The target is the Mos1 transposase HTH domain-containing protein from Eumeta variegata.

Target sequence: MSAESSNLSNIEHRAVIKYFVKKGKTPKEIFEDMVLVLQESAPSYTMVKKWARLFQQGRESCEDDPRPGRPVTVVTEENVRKIEKLVLADRRIKLWQTAEVLQISKERVGEIIHEHMNMRKISAR

Starting nanobody, numbered sequentially along the chain: QVQLVESGGGLVQAEGSLRLSCLVSGDDFSDLILGWYRQAPGKQREFVARIFSSGRTQYADSVRGRFTISKDNSKKTLYLQMGSLQPEDTAVYYCRLNDSEDYWGQGTQVTVSS

A model of the two together, with the target as the first chain:
Amino acid sequence: MSAESSNLSNIEHRAVIKYFVKKGKTPKEIFEDMVLVLQESAPSYTMVKKWARLFQQGRESCEDDPRPGRPVTVVTEENVRKIEKLVLADRRIKLWQTAEVLQISKERVGEIIHEHMNMRKISAR
Amino acid sequence: QVQLVESGGGLVQAEGSLRLSCLVSGDDFSDLILGWYRQAPGKQREFVARIFSSGRTQYADSVRGRFTISKDNSKKTLYLQMGSLQPEDTAVYYCRLNDSEDYWGQGTQVTVSS
Repeated sequence: MSAESSNLSNIEHRAVIKYFVKKGKTPKEIFEDMVLVLQESAPSYTMVKKWARLFQQGRESCEDDPRPGRPVTVVTEENVRKIEKLVLADRRIKLWQTAEVLQISKERVGEIIHEHMNMRKISAR
Repeated sequence: QVQLVESGGGLVQAEGSLRLSCLVSGDDFSDLILGWYRQAPGKQREFVARIFSSGRTQYADSVRGRFTISKDNSKKTLYLQMGSLQPEDTAVYYCRLNDSEDYWGQGTQVTVSS
């Protein structure tokens, strides 16, 4: 009935792109097929190229990436492990020394220690 | 950056013919999906015709059999041969790259008098 009921979502477009990548089609071949069938509702060539390359490089998920602008100071498992290693090697190490080694702010080191390491220290004893 | 320049519009009598041209600047002209759209006064822009890199064509039902889309890769030019023109074909005609998010060009006016 309506064009909206026949339109594919962005995730559905990506699933189609993934399928064609598995068939060995190039981004241009994928885009032309999608325009032929979907006409005005086809994704842009830029989007087809992006997702085809992602799937060619091993991406499996059709989901959106995490939103741009998430704080760069989001705690990572890598930073937690690095701080743990430094603290275990020298229990007297200061926040500013740890921050200098890791190249993140002193405030960020303190957050990681408070949130992630204090809760684990008890279990080791 | 790709640029599109439409030309060839004008005033023509009903049942007449006209050929529109679109010069396309940019890389890979032969690989592009190219098309024509039109906008009549008071109406939304509508699809007219498109040509794929393979040479396959699509047409709106309203122009099928009267209009022919073609291209010349050496001249980087898209064409629309319009025949059996009717007053209802009066519109601004726009050239488009289907893989472009660029602004539409200025268009070329076609006016068909009775």

All structures and binding effects described here are computed predictions, not experimental measurements.

The first design makes Q58S in the nanobody's CDR2, where the glutamine lies against target L36 and hydrogen bonds to its backbone. Relative to the starting nanobody, Q58S is predicted to bind far worse. No reliable complex emerges, so there are no new contacts to inspect, but serine is probably too short to reach that backbone. The starting nanobody remains the working design.

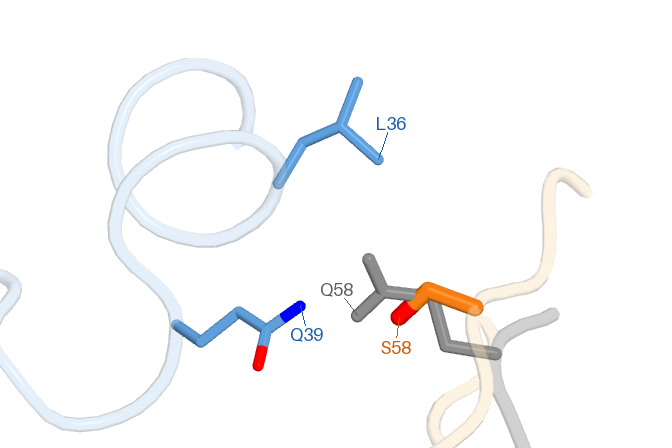
Q58S beside target L36 and Q39, with the old side chain gray, the new one orange and target residues blue. Throughout, dashed lines are the polar contacts of just the one model drawn; a bond that most other predictions lack is treated as absent in the text.

Next is L34I, at a CDR1 leucine with no consistent target contact. According to the structural model, binding is essentially unaffected. Isoleucine makes no steady contact either, which likely explains the indifference, and L34 stays.

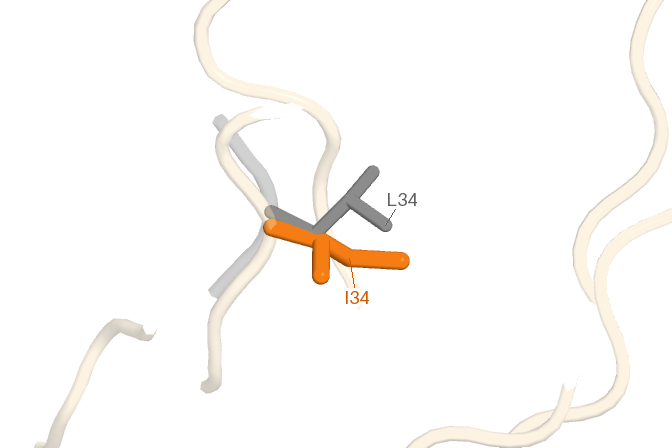
L34I, with no target residue near enough to draw.

S54T adds a methyl group to a CDR2 serine that also has no regular partner on the target. Placed in the working design, it leaves predicted binding about where it was. The threonine grazes target E32, while binder E101 loses its hydrogen bond and packing with target S44. Neither difference seems to count for much, and the change is not kept.

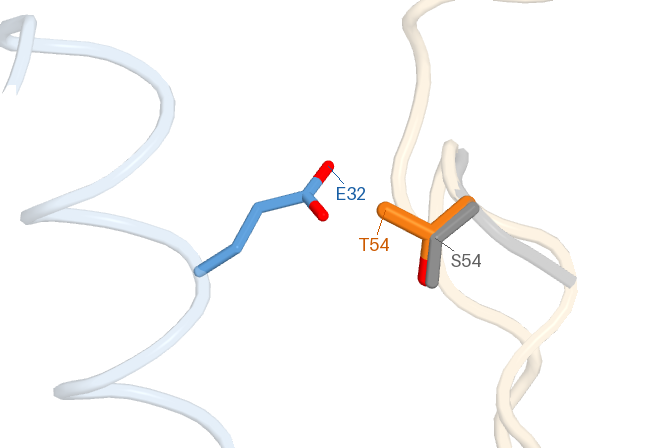
S54T near target E32, with the old binder superposed on the new pose.

F52Y/R96T alters a CDR2 ring that rests on target E32, V35 and L36, and a CDR3 arginine that forms a salt bridge with target E40. Once the pair is introduced, the modelled interaction weakens sharply, and both changes are dropped. The binder has no dependable placement. Threonine cannot replace the salt bridge, and the tyrosine hydroxyl may be awkward to bury, but their effects cannot be separated.

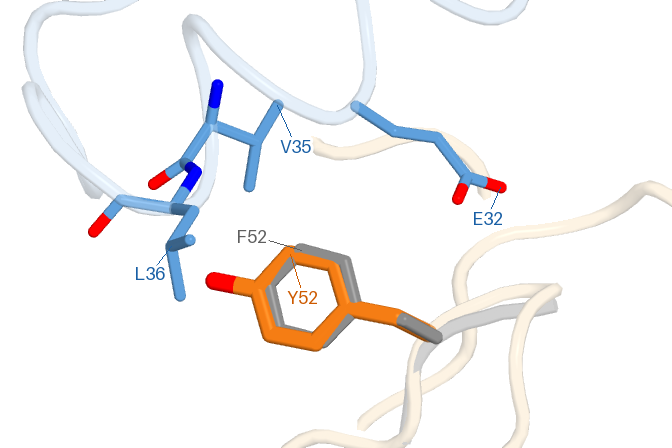
F52Y overlaid on the earlier pose, with target E32, V35 and L36.

In S53T/D99G, the CDR2 serine starts out hydrogen bonded to target E32, while the CDR3 aspartate pairs with target K28 and touches F31. For this variant, the predicted strength of binding grows, and it becomes the working design. T53 hydrogen bonds to target E32 through both side chain and backbone, and fits against K28 and E32. G99 only brushes target Y45.

The neighbors rearrange too. Binder D31 trades its backbone hydrogen bond to target K28 for a salt bridge, binder N98 meets target F31, and the backbone of binder S100 bonds to target T46, while binder E101 leaves target S44. Threonine's extra packing or glycine's freedom to reshape the loop could be responsible.

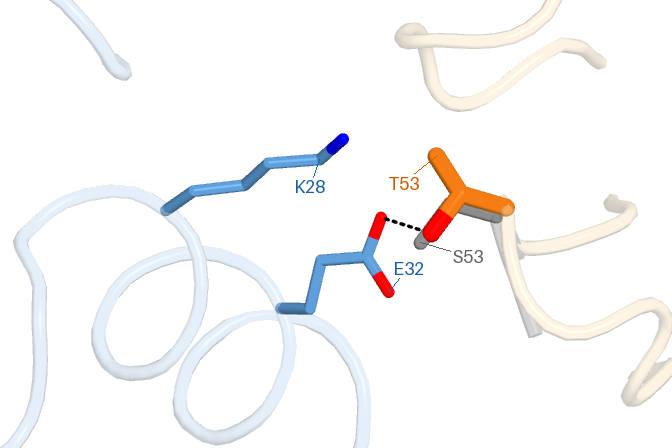
S53T with target K28 and E32.

D31L replaces the CDR1 aspartate now paired with target K28. Compared with the working design, it is expected to bind worse, so D31 stays. Leucine holds K28 only through a backbone hydrogen bond, and binder S100 loses a hydrogen bond it had with target K49. The cost may come from loosening both lysines together.

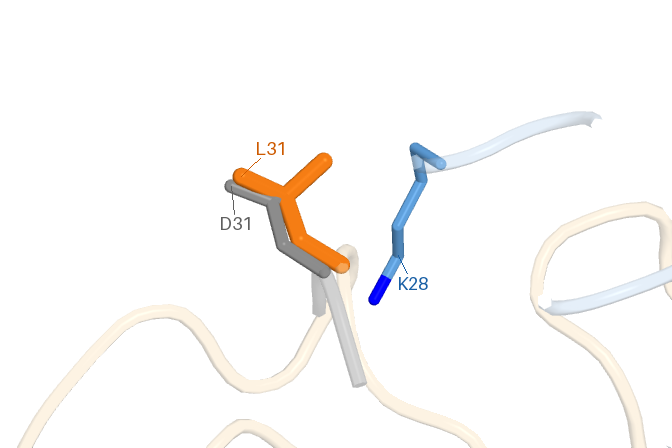
D31L next to target K28.

R56Y/S100A changes a CDR2 arginine lying on target L36 and the CDR3 serine that bonds to target T46 and K49. In the model, the pair greatly decreases binding and is set aside. The complex is too uncertain to read. Alanine lacks the serine hydroxyl, and a rigid ring may fit L36 less well than arginine's flexible chain; either could matter.

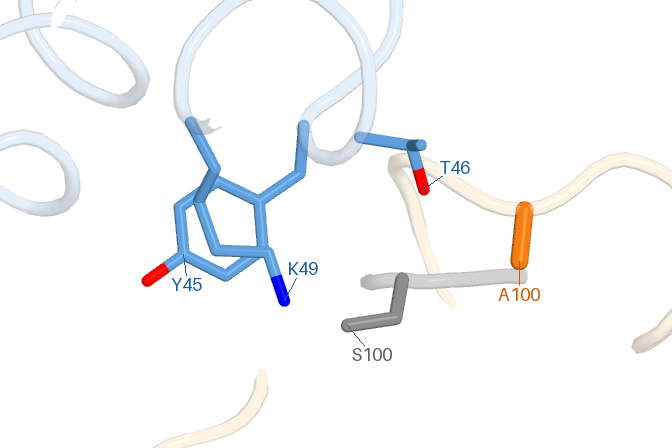
S100A superposed on the earlier pose, with target Y45, T46 and K49.

F52W/R56P/R96K/G99R involves the ring over target E32, V35 and L36, the arginines at target L36 and E40, and the glycine near target Y45. Together these changes shift predicted binding very unfavorably, and none is retained. No clear binding mode remains. Proline could distort CDR2, tryptophan or the new arginine could crowd the interface, and lysine keeps the charge of R96 without its hydrogen bonding geometry.

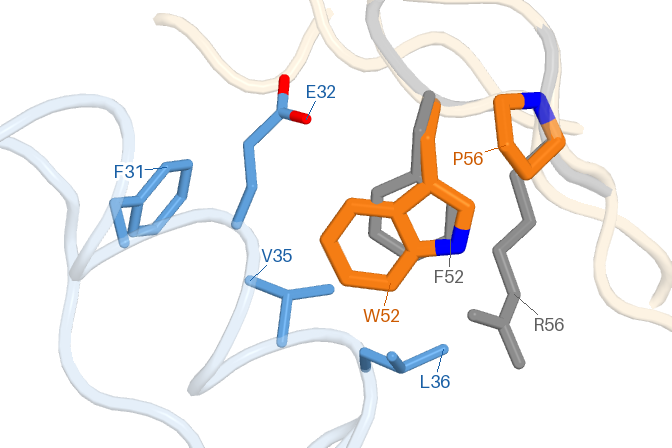
F52W/R56P overlaid on the earlier pose, with target F31, E32, V35 and L36.

F52W/R56D/R96H/S100I revisits the same ring and arginines, along with the serine facing target T46 and K49. With these in place, the computed interaction becomes much weaker, and the working design stands. There is no trustworthy structure, but removing positive charge and adding an aspartate plausibly suits a surface bearing E32 and E40 poorly. The tryptophan and isoleucine may also contribute.

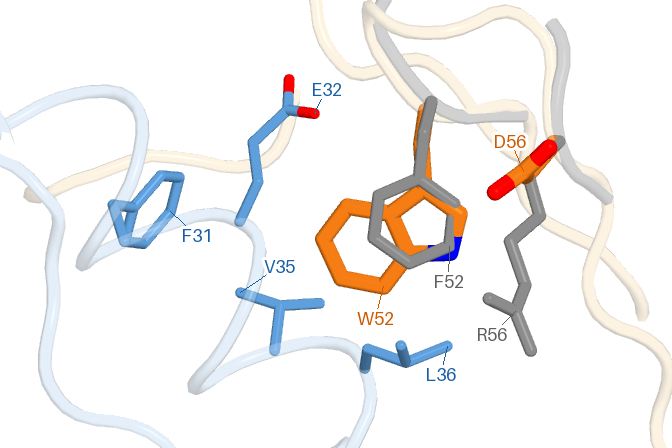
F52W/R56D on the earlier pose, beside target F31, E32, V35 and L36.

R50F exchanges a CDR2 arginine that leans on target V35 and forms a salt bridge with E40. Predicted binding strength shrinks drastically, so R50 is kept. The model cannot place this binder with confidence. Phenylalanine could in principle cover the valine, but it offers the carboxylate nothing, which suggests that the charge pairing matters.

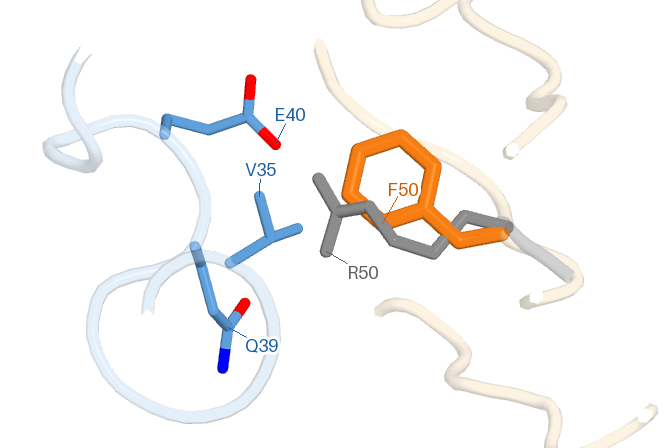
R50F laid over the earlier pose, with target V35, Q39 and E40.

R50Y/R56Y puts tyrosines in place of that same arginine and the one against target L36. Relative to the working design, it is predicted to bind far worse and is discarded. Its geometry is again unresolved. A hydroxyl may be no substitute for the charge at position 50, though R56Y could share the blame.

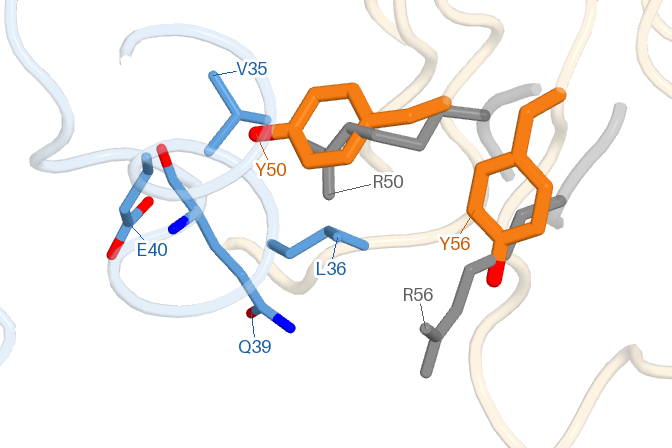
R50Y/R56Y with target V35, L36, Q39 and E40.

I33A/R50Y/F52L/R96H changes the CDR1 isoleucine seated on target F31, E32 and V35, the neighboring ring, and both arginines paired with target E40. According to the model, binding decreases steeply, and the set is rejected. No convincing complex forms, probably because smaller side chains cover less of the target helix while E40 loses its charged partners.

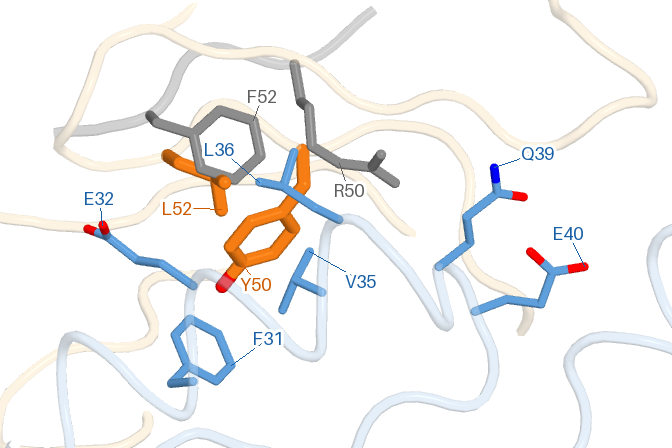
R50Y/F52L with target F31, E32, V35, L36, Q39 and E40.

I33R/F52R/T53W/N98S replaces the same isoleucine and ring, plus the threonine bonded to target E32 and the asparagine on target F31. Placed in the working design, it shifts expected binding strongly for the worse and is not carried forward. The contacts cannot be assigned. Charges over a largely nonpolar patch and a bulky ring in threonine's place are both plausible causes.

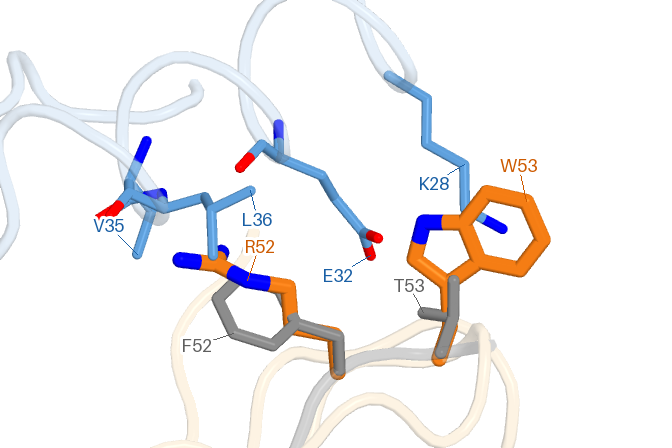
F52R/T53W superposed on the earlier pose, with target K28, E32, V35 and L36.

N98R changes only the CDR3 asparagine that touches target F31. Once it is introduced, the predicted interaction strengthens, and R98 joins the working design. The arginine lies along target V35 and hydrogen bonds to the backbone of Q39. Its length probably lets it cover nonpolar surface while delivering a polar tip to the loop beyond the helix.

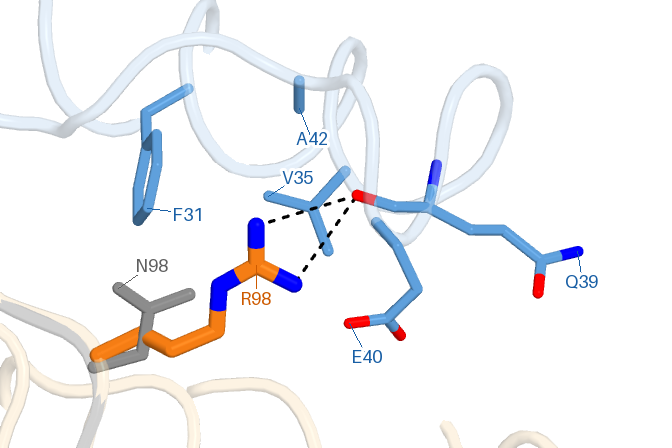
N98R among target F31, V35, Q39, E40 and A42.

D31T/L32S/S100E/E101G spans CDR1 and CDR3. Binder D31 pairs with target K28, and S100 bonds to target T46 and K49, whereas binder L32 and E101 have no stable contacts. For this variant, modelled binding strength grows, and the whole set is adopted. E100 forms a salt bridge with target K49 and rests against Y45, T31 holds target K28 by a backbone hydrogen bond, and S32 and G101 remain unengaged. The new ion pair may more than repay the one lost at K28, a compensation that D31L lacked, but no change is tested alone.

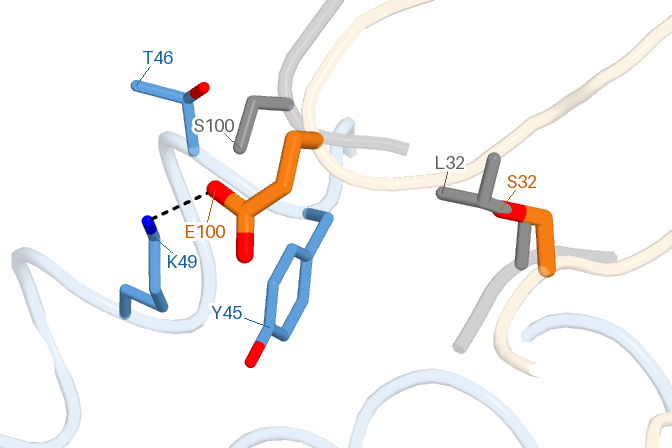
L32S/S100E with target Y45, T46 and K49.

S54Y puts a large ring at the CDR2 serine that has no steady partner. Against the working design, it is expected to bind about the same, and S54 stays. Like threonine earlier, tyrosine merely skims target E32, suggesting that this position sits at the rim of the interface.

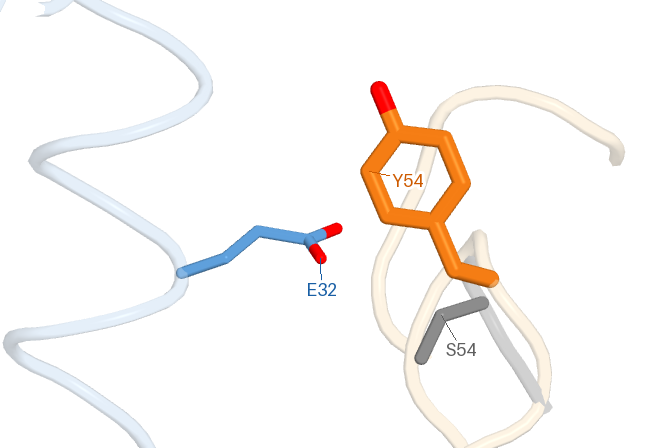
S54Y near target E32.

D28L replaces a CDR1 aspartate that makes no lasting contact with the target. According to the structural model, it increases binding, and the change is kept. Leucine makes no lasting contact either, so the contacts do not explain the gain.

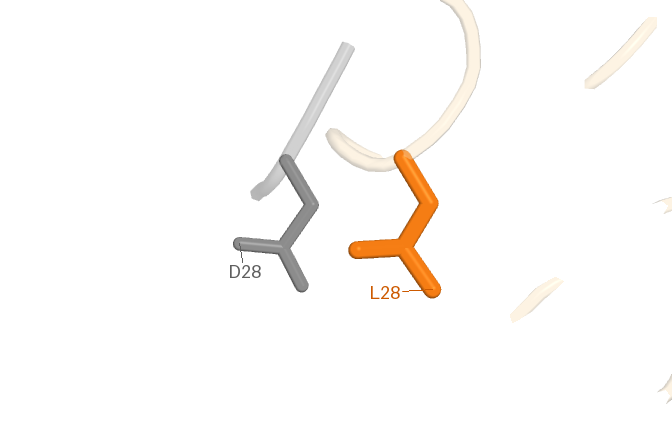
D28L, with no target residue close enough to show.

The best design overall is D28L/D31T/L32S/S53T/N98R/D99G/S100E/E101G. It is predicted to bind far better than the starting nanobody, with a confidently modelled interface.

Final sequence: QVQLVESGGGLVQAEGSLRLSCLVSGDLFSTSILGWYRQAPGKQREFVARIFTSGRTQYADSVRGRFTISKDNSKKTLYLQMGSLQPEDTAVYYCRLRGEGDYWGQGTQVTVSS

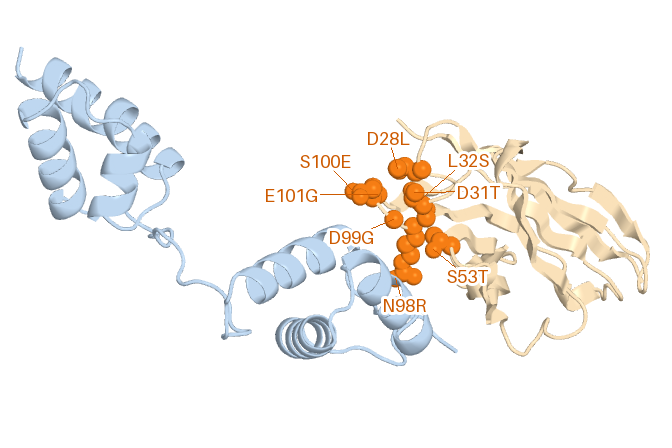
The final complex, with the target pale blue, the binder pale orange and side chains that differ from the start as orange spheres.

The predictions favor a binder that covers the target's helical patch of F31, E32, V35 and L36 and satisfies the charges around it. Hydrophobic I33 and aromatic F52 of the binder supply the central packing, with R56 against target L36 and Q58 long enough to reach that residue's backbone. Target E40 is best served by binder arginines at 50 and 96, supported by a hydrogen bond from framework Y37.

Around that core, the favored binder has a long, hydrogen bonding arginine at 98, lying over target F31 and V35 and reaching the Q39 backbone. It also has threonine at 53 for target E32, glycine at 99, glutamate at 100 for target Y45 and K49, and a backbone bond from T31 to target K28, though these are supported only in combination. Leucine is preferred to aspartate at binder position 28 for no visible reason, while the changes tried at 34 and 54 make little difference.

The clearest things to avoid in the binder are shortening Q58 to serine, trading R50 for an aromatic ring, and putting leucine at 31. Every design that alters I33, F52, R56 or R96 is also predicted to bind far worse, always alongside other changes, so these are best preserved as a group.